# Reshaping a minibinder against a thioesterase superfamily protein

An arginine stands on a loop of the target, offering a positive charge at the tip of a long, flexible side chain. It belongs to a site built from helices, strands and loops on a thioesterase superfamily protein from Syntrophomonadaceae. Facing it is an 81-residue minibinder.

Target sequence: MIEPKNMGIDELLFHHIIEANEQTPYYRLVGIRTQALAPGSAELVVEIDERHTNPLGRVHGGLIASLADAAMGNAIRSLGVRGVTIDCSISFLSAPPAGALLVGKGRVVKTGRNVIFAEASVYVGEDVVACAQGSFFRTGVAELQKNLSE

Starting binder: ERYSFSEVDDEKILEVANRELENRGYFLDGDVEVEATDDRKTFKMRAKDEKGERYDARAFLQKNDDDDDAEINFLLAKKKR

Modelled complex:
């Protein structure tokens, strides 16, 4: 298992995001893990297995969309900003093979006064299998991390 | 609340951060470090609660793309023992 990489954000923020993501039930349910965080960008991964497939053995678009949304949301959090999804639009470009590792790469496109715009691409290897864009309502709620484990 | 990113005094941001901490029962403790880029400032702070438990705190000031305004976001985490 690859340890998450901090690519230039505040160390307290980095550890906060990693811990929060590891404790997120939806990420545990689908197997989404954080691979890297940088200012305004994020890489998240999920390995496709049988729980992600439809009755025909093909990956559900919902998994890919979940990874894209998570990548955009974590790109926003990497700036120390909180946002909630207003919308997410995704185009599915090709079907990933069974067992593939999906890599979601999100980045903040624009930090507006009340709305943050982000985009994501989802990869298998070097191939783009989906692209997404979304807008997020900026919230002003301060984050309080509960207890740190160690 | 919004601030002029290019003009806001660091002391003003610290005053706001300290007020937020005190409202939640935390008190600034020790030196403050400020890291800045063209579009961000990070205030690294230490805090204690009423029982003396130690916390790391951050205030993040991220400049909007369209203007010189910025909003402040806070993070507070208990220090590892």
């Amino acid at each position: 298992m690859i340890e998450p990489k901090n690519m230039g954000i505040d160390e307290l923020l980095f550890h906060h995001i990693i811990e929060a993501n590891e404790q997120t039930p939806y990420y545990r349910l689908v197997g989404i893990r954080t691979q890297a965080l940088a200012p305004g960008s994020a890489e998240l991964v999920v390995e496709i297995d049988e729980r992600h497939t439809n009755p025909l053995g093909r990956v559900h678009g919902g998994l890919i969309a979940s990874l894209a949304d998570a990548a955009m949301g974590n790109a926003i959090r990497s700036l120390g900003v909180r946002g909630v999804t207003i919308d997410c639009s995704i185009s599915f470009l090709s079907a990933p093979p069974a067992g593939a590792l999906l890599v979601g790469k999100g980045r903040v496109v624009k930090t507006g006064r009340n709305v943050i715009f982000a985009e994501a691409s989802v990869y298998v290897g070097e191939d783009v299998v989906a692209c997404a864009q979304g807008s997020f309502f900026r919230t002003g709620v301060a984050e309080l991390q509960k207890n740190l484990s160690e | 609340e919004r601030y002029s990113f290019s003009e806001v005094d660091d002391e003003k941001i610290l005053e706001v951060a300290n007020r937020e901490l005190e409202n939640r029962g935390y008190f600034l403790d020790g030196d403050v470090e400020v890291e800045a880029t063209d579009d961000r400032k990070t205030f690294k702070m230490r805090a204690k609660d009423e029982k003396g438990e130690r916390y790391d705190a951050r205030a993040f000031l991220q400049k909007n793309d369209d203007d010189d305004d910025a909003e402040i976001n806070f993070l507070l985490a208990k220090k590892k023992r």

Every structure here is computed, and every binding outcome is inferred from those structures, with nothing measured.

In the starting model, the binder's strands 3 and 4 lie against the target's D10, L12, L13 and L79 to V81. Strand 4 also pairs with the target's backbone at E143, while an acidic binder loop reaches the target's K110 and that arginine, R113. Each mutant is made from the best design so far and compared with it.

## K44M and F60A

Do K44M and F60A undermine what the starting design does well?

Result: Yes, predicted binding falls sharply. The binder's K44, on strand 2, only grazes the target's D10, whereas F60, on strand 3, rests against D10, L13 and G80. The mutant cannot be placed reliably on the target. Losing the ring is a plausible cause, but this pair cannot separate the two effects. Both are dropped.

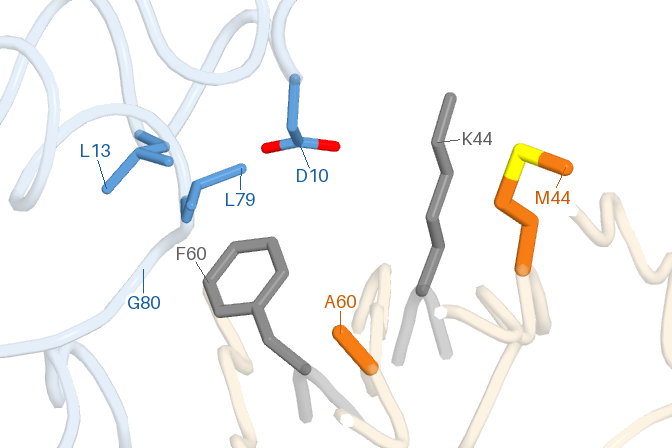
F60A and K44M near the target's D10, L13, L79 and G80, with old side chains gray, new ones orange and target residues blue. Throughout, dashed lines are the polar contacts of just the one model drawn; the discussion ignores those that don't recur across predictions.

## F74L

If only improvements are worth keeping, does F74L qualify?

Result: It doesn't; predicted binding is flat. On strand 4, F74 touches the target's A142 and shares a backbone hydrogen bond with E143. Leucine gives up the A142 contact but holds the bond, which suggests that a smaller nonpolar side chain is enough. F74 stays.

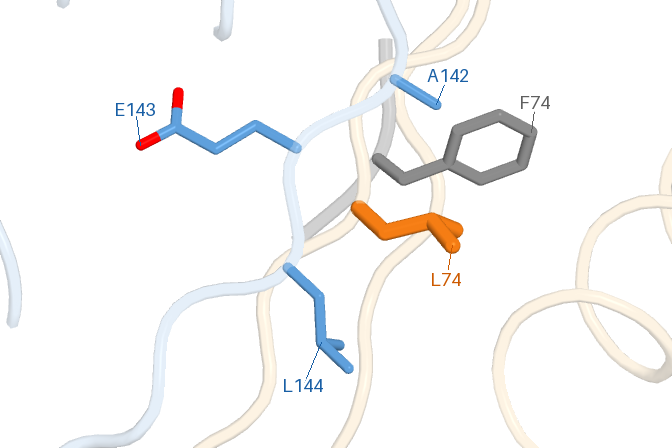
F74L beside the target's A142, E143 and L144.

## F60A

Does F60A by itself weaken or strengthen binding?

Result: It greatly weakens predicted binding, and no dependable pose remains. Alanine's methyl group probably cannot cover the surface that the ring occupies across the target's D10, L13 and G80. This replacement alone is enough to account for the earlier loss alongside K44M. F60 is retained.

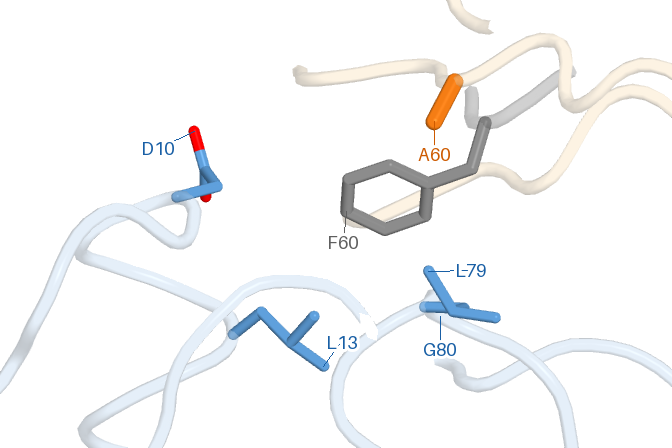
F60A among the target's D10, L13, L79 and G80.

## D67E

Does D67E raise binding?

Result: It doesn't; the prediction is level. Aspartate and the longer glutamate both form a salt bridge from the binder's loop to the target's R113, although nearby D65 loses its packing against the target's T111. Two flexible partners can apparently absorb the extra length. D67 stays.

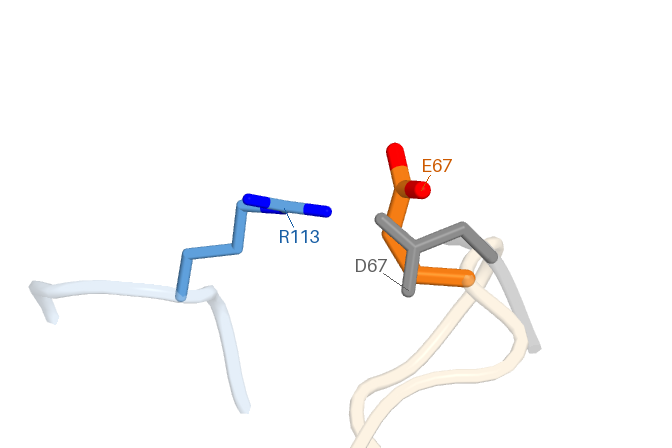
D67E and the target's R113.

## R40Y

Does R40Y undermine the best design so far?

Result: No, it keeps pace in the prediction. R40, on strand 2, only brushes the target's P39 and L79. Tyrosine leans on L79 and hydrogen bonds to its backbone, yet these contacts bring no clear gain, and it is not adopted.

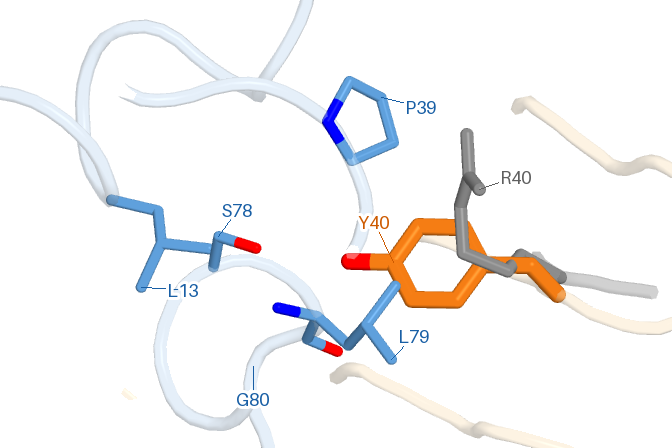
R40Y with the target's L13, P39, S78, L79 and G80.

## T42F and K63Y

Do T42F and K63Y qualify as an improvement?

Result: They don't; predicted binding drops steeply. T42, on strand 2, is barely within reach of the target's D10, as is the loop residue K63 of the target's T111. With both rings added, the pose becomes uncertain. Crowding is possible, but such faint contacts neither explain the loss nor single out a replacement. Both are discarded.

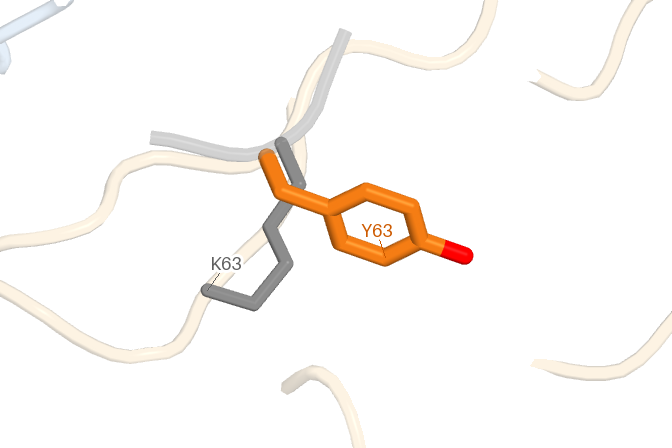
K63Y, with no target residue near enough to show.

## R58E and D67G

Do R58E and D67G weaken or strengthen binding?

Result: They weaken it severely in the model, leaving no trustworthy pose. R58, on strand 3, lies against the target's D10 and L12 and forms a salt bridge with D10, which glutamate would be expected to repel. Glycine at 67 also removes a partner for the target's R113. Either could contribute, and neither is kept.

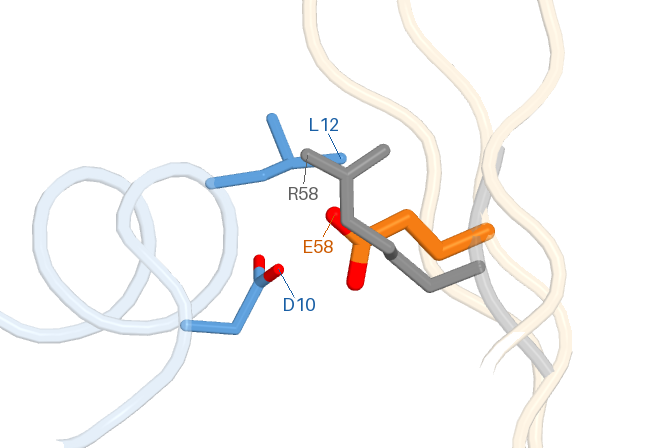
R58E next to the target's D10 and L12.

## R58I

Does R58I raise binding?

Result: It doesn't; it lowers predicted binding drastically, and the binder finds no reliable placement. Isoleucine might suit the target's L12, but it cannot pair with D10. Since even an uncharged replacement fares so poorly, arginine's charge and reach both seem valuable. R58 stays.

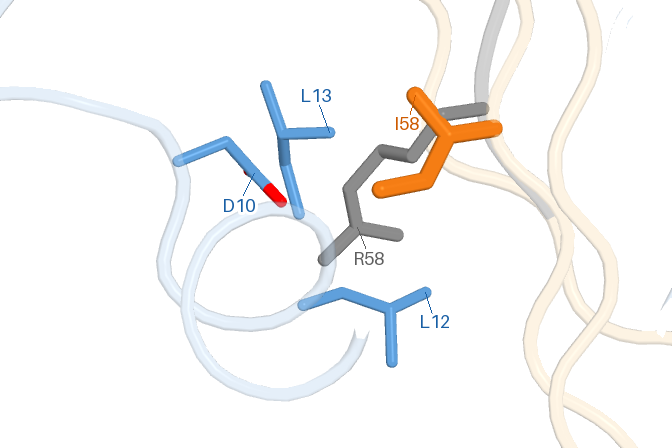
R58I facing the target's D10, L12 and L13.

## D56L and F60A

Do D56L and F60A undermine the best design so far?

Result: Yes, predicted binding is far weaker, with no convincing pose. D56, on strand 3, touches the target's L12, a reasonable neighbor for leucine. But F60A again takes the ring away from the target's D10, L13 and G80. D56L does not rescue that loss, and its own effect remains unknown. Both are dropped.

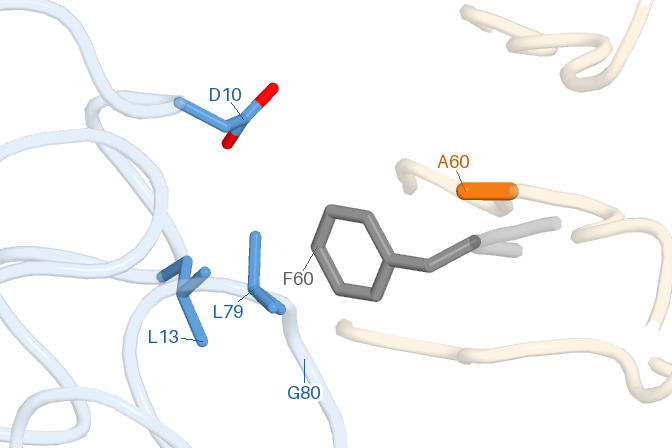
F60A against the target's D10, L13, L79 and G80.

## R40A

Does R40A earn a place as an improvement?

Result: It doesn't; computed binding is unchanged. Alanine loses arginine's glancing contacts with the target's P39 and L79, while the binder's N73 gains a hydrogen bond to the backbone of the target's G80. The arginine appears to contribute little, but remains for now.

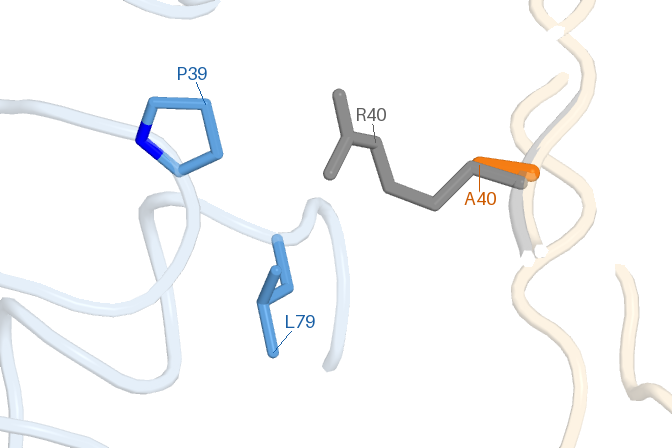
R40A near the target's P39 and L79.

## Q62L

Does Q62L weaken or strengthen binding?

Result: It strengthens predicted binding. Q62, on strand 3, sits against the target's L79 and V81. Leucine keeps those contacts and also reaches T111, probably suiting this greasy patch better than a polar amide does. The binder's N73 shifts its packing from the target's G80 to V81, and its K78 gains a salt bridge with the target's E150. Q62L is carried forward.

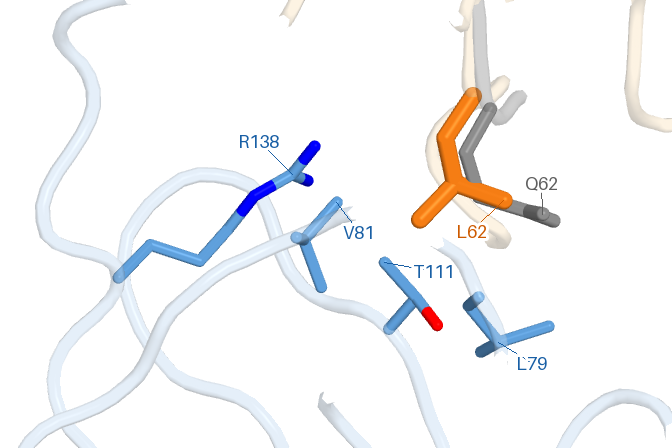
Q62L amid the target's L79, V81, T111 and R138.

## R2W

Does R2W raise binding?

Result: It does, according to the prediction. R2, in the binder's opening loop, hydrogen bonds to the target's N114 but presses against R113, bringing like charges together. Tryptophan loses the bond and still lies against R113. Relief of repulsion is a likely benefit, and an aromatic ring is a good partner for arginine. R2W joins Q62L.

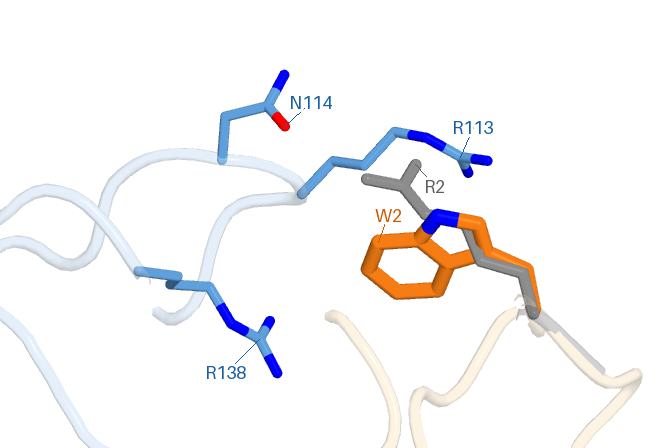
R2W with the target's R113, N114 and R138.

## E1G

Does E1G undermine the best design so far?

Result: No, predicted binding holds. Neither glutamate nor glycine at the binder's tip makes lasting contact with the target. A new contact between the binder's N64 and the target's R113 brings no evident benefit, so E1 stays.

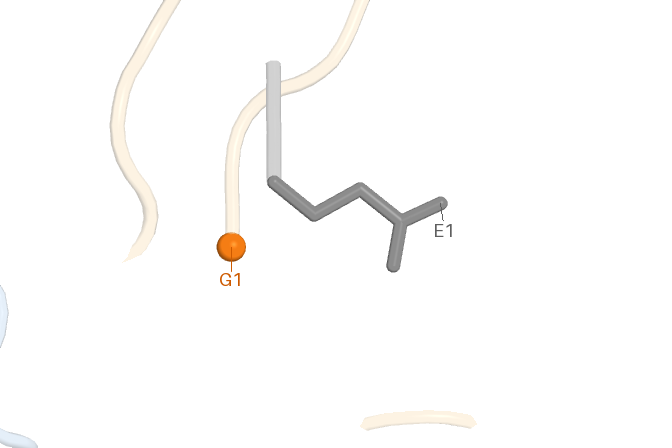
E1G, with no target residue close enough to draw.

## R40H and E71Q

Do R40H and E71Q qualify as an improvement?

Result: They qualify; predicted binding goes up. R40, now resting on the target's P39, gives way to a histidine that lies against L79 and hydrogen bonds to its backbone. In the loop before strand 4, E71's salt bridge with the target's R138 is exchanged for glutamine's contact with G140. The binder's Y26 also meets the target's L144.

Tyrosine at 40 made similar contacts without a gain, and E71Q is not tested alone, so the credit belongs to the pair. Both are carried forward.

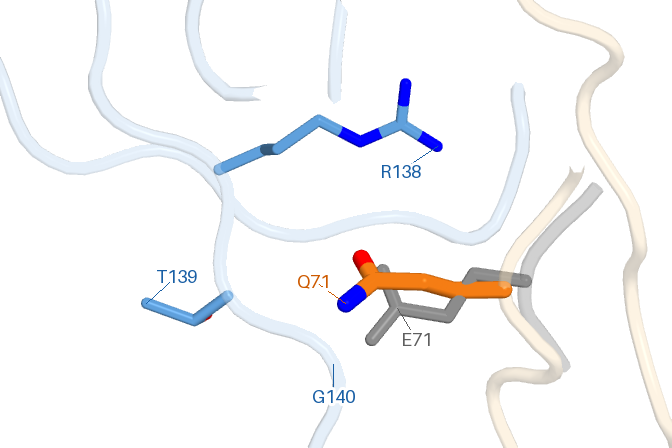
E71Q beside the target's R138, T139 and G140.

## L76Q

Does L76Q weaken or strengthen binding?

Result: It weakens predicted binding. L76, on strand 4, nestles against the target's L144 and shares a backbone hydrogen bond with Q145; glutamine holds neither. The binder's Y26 also loses L144, and its D67 loses the bridge to R113, with new contacts elsewhere failing to compensate. Nonpolar packing probably helps keep the two strands paired. L76 stays.

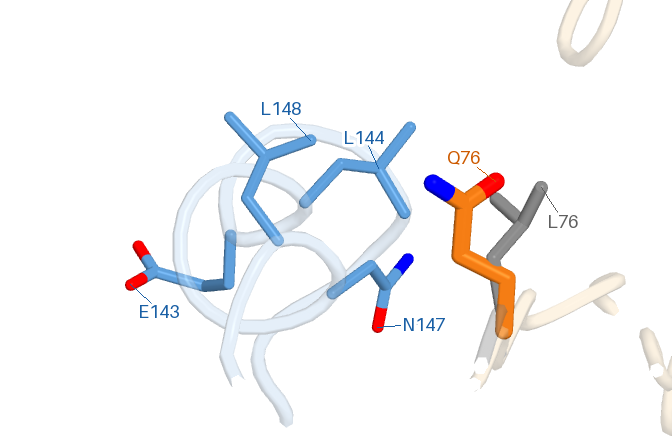
L76Q near the target's E143, L144, N147 and L148.

## A57I

Does A57I raise binding?

Result: It doesn't; predicted binding is flat. A57, on strand 3, just skims the target's L12. Isoleucine makes no stable contact, and the binder's D56 loses its touch on L12. The extra bulk probably points away from the target, and it is not kept.

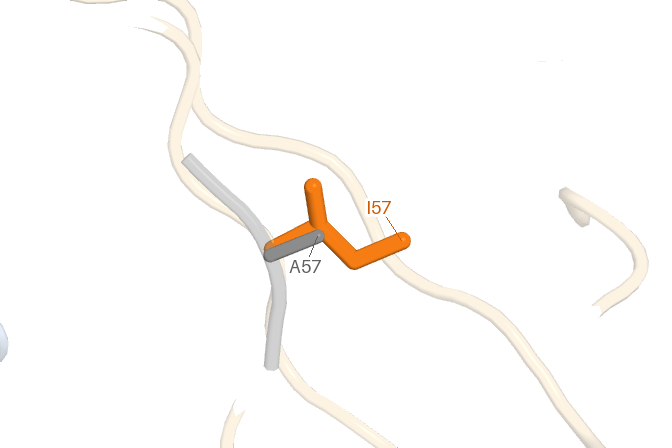
A57I, with no target residue in drawing range.

## Y55Q

Does Y55Q undermine the best design so far?

Result: No, the prediction stays level. Neither side chain at this strand 3 position engages the target consistently. The binder's Y26 loses contact with the target's L144 at no clear cost, suggesting that this contact is dispensable. Y55 stays.

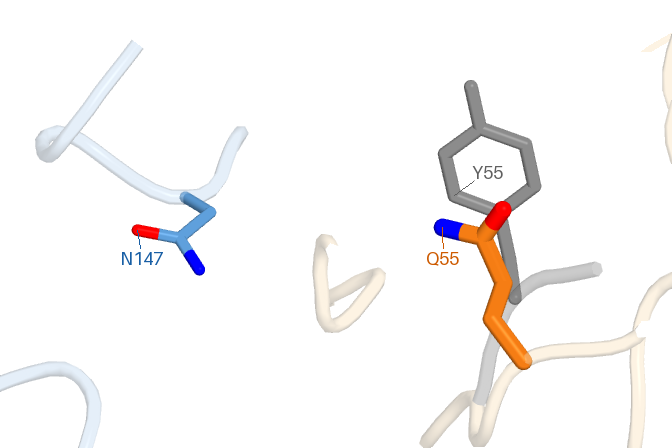
Y55Q and the target's N147.

## F74K

Does F74K count as an improvement?

Result: It doesn't; predicted binding plunges, and the pose is no longer dependable. F74 provides packing on the target's A142 and a backbone bond with E143. Leucine was tolerated without the A142 contact, so lysine's charge is a likelier problem than the missing ring, perhaps because it unsettles strand 4. F74 stays.

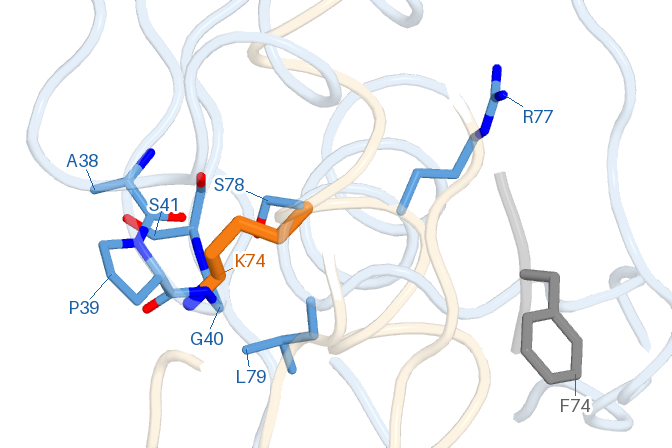
F74K laid onto the earlier design's pose, with the target's A38 to S41 and R77 to L79.

## K79R

Does K79R weaken or strengthen binding?

Result: Neither; predicted binding is steady. In the binder's tail, lysine and arginine carry the same charge, and neither settles on the target. K79 stays.

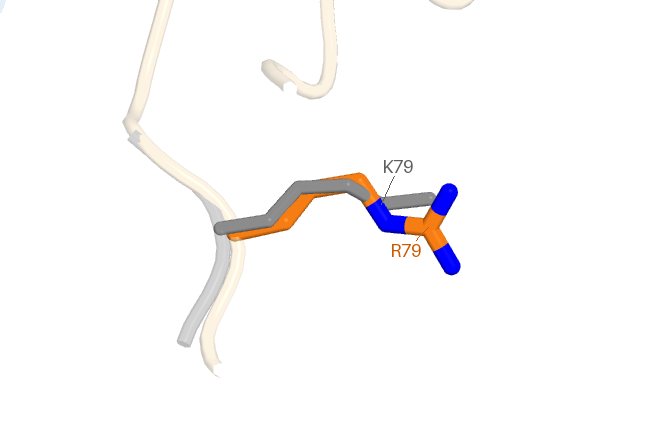
K79R, with no target residue nearby to show.

## What this target wants from a binder

The best design overall carries R2W, R40H, Q62L and E71Q. It has a confidently modelled interface and is predicted to bind far better than the start.

Final binder: EWYSFSEVDDEKILEVANRELENRGYFLDGDVEVEATDDHKTFKMRAKDEKGERYDARAFLLKNDDDDDAQINFLLAKKKR

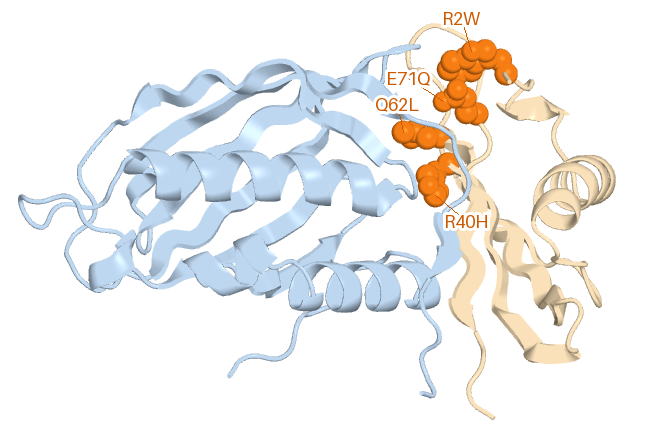
The final complex, with the target pale blue, the binder pale orange and side chains that differ from the start as orange spheres.

On strand 3, the predictions favor arginine at binder position 58 to pair with the target's D10, a large ring at 60 to cover L13 and G80, and leucine at 62 against L79 and V81. On strand 4, they favor nonpolar side chains at 74 and 76, where the backbone pairs with the target's E143 and Q145. Between those positions, the binder's L75 lies against the target's L12, L13 and H16, though it is never varied.

Around the target's R113, they favor tryptophan over arginine at binder position 2, and accept either acid at 67. Histidine at 40 and glutamine at 71 are favored as a pair. Replacements at 1, 55, 57 and 79, which have little or no target contact, leave the prediction level.

The predictions argue against shrinking F60 to alanine, replacing R58 with an acidic or nonpolar residue, putting lysine at 74 or glutamine at 76, and adding rings at 42 and 63 together.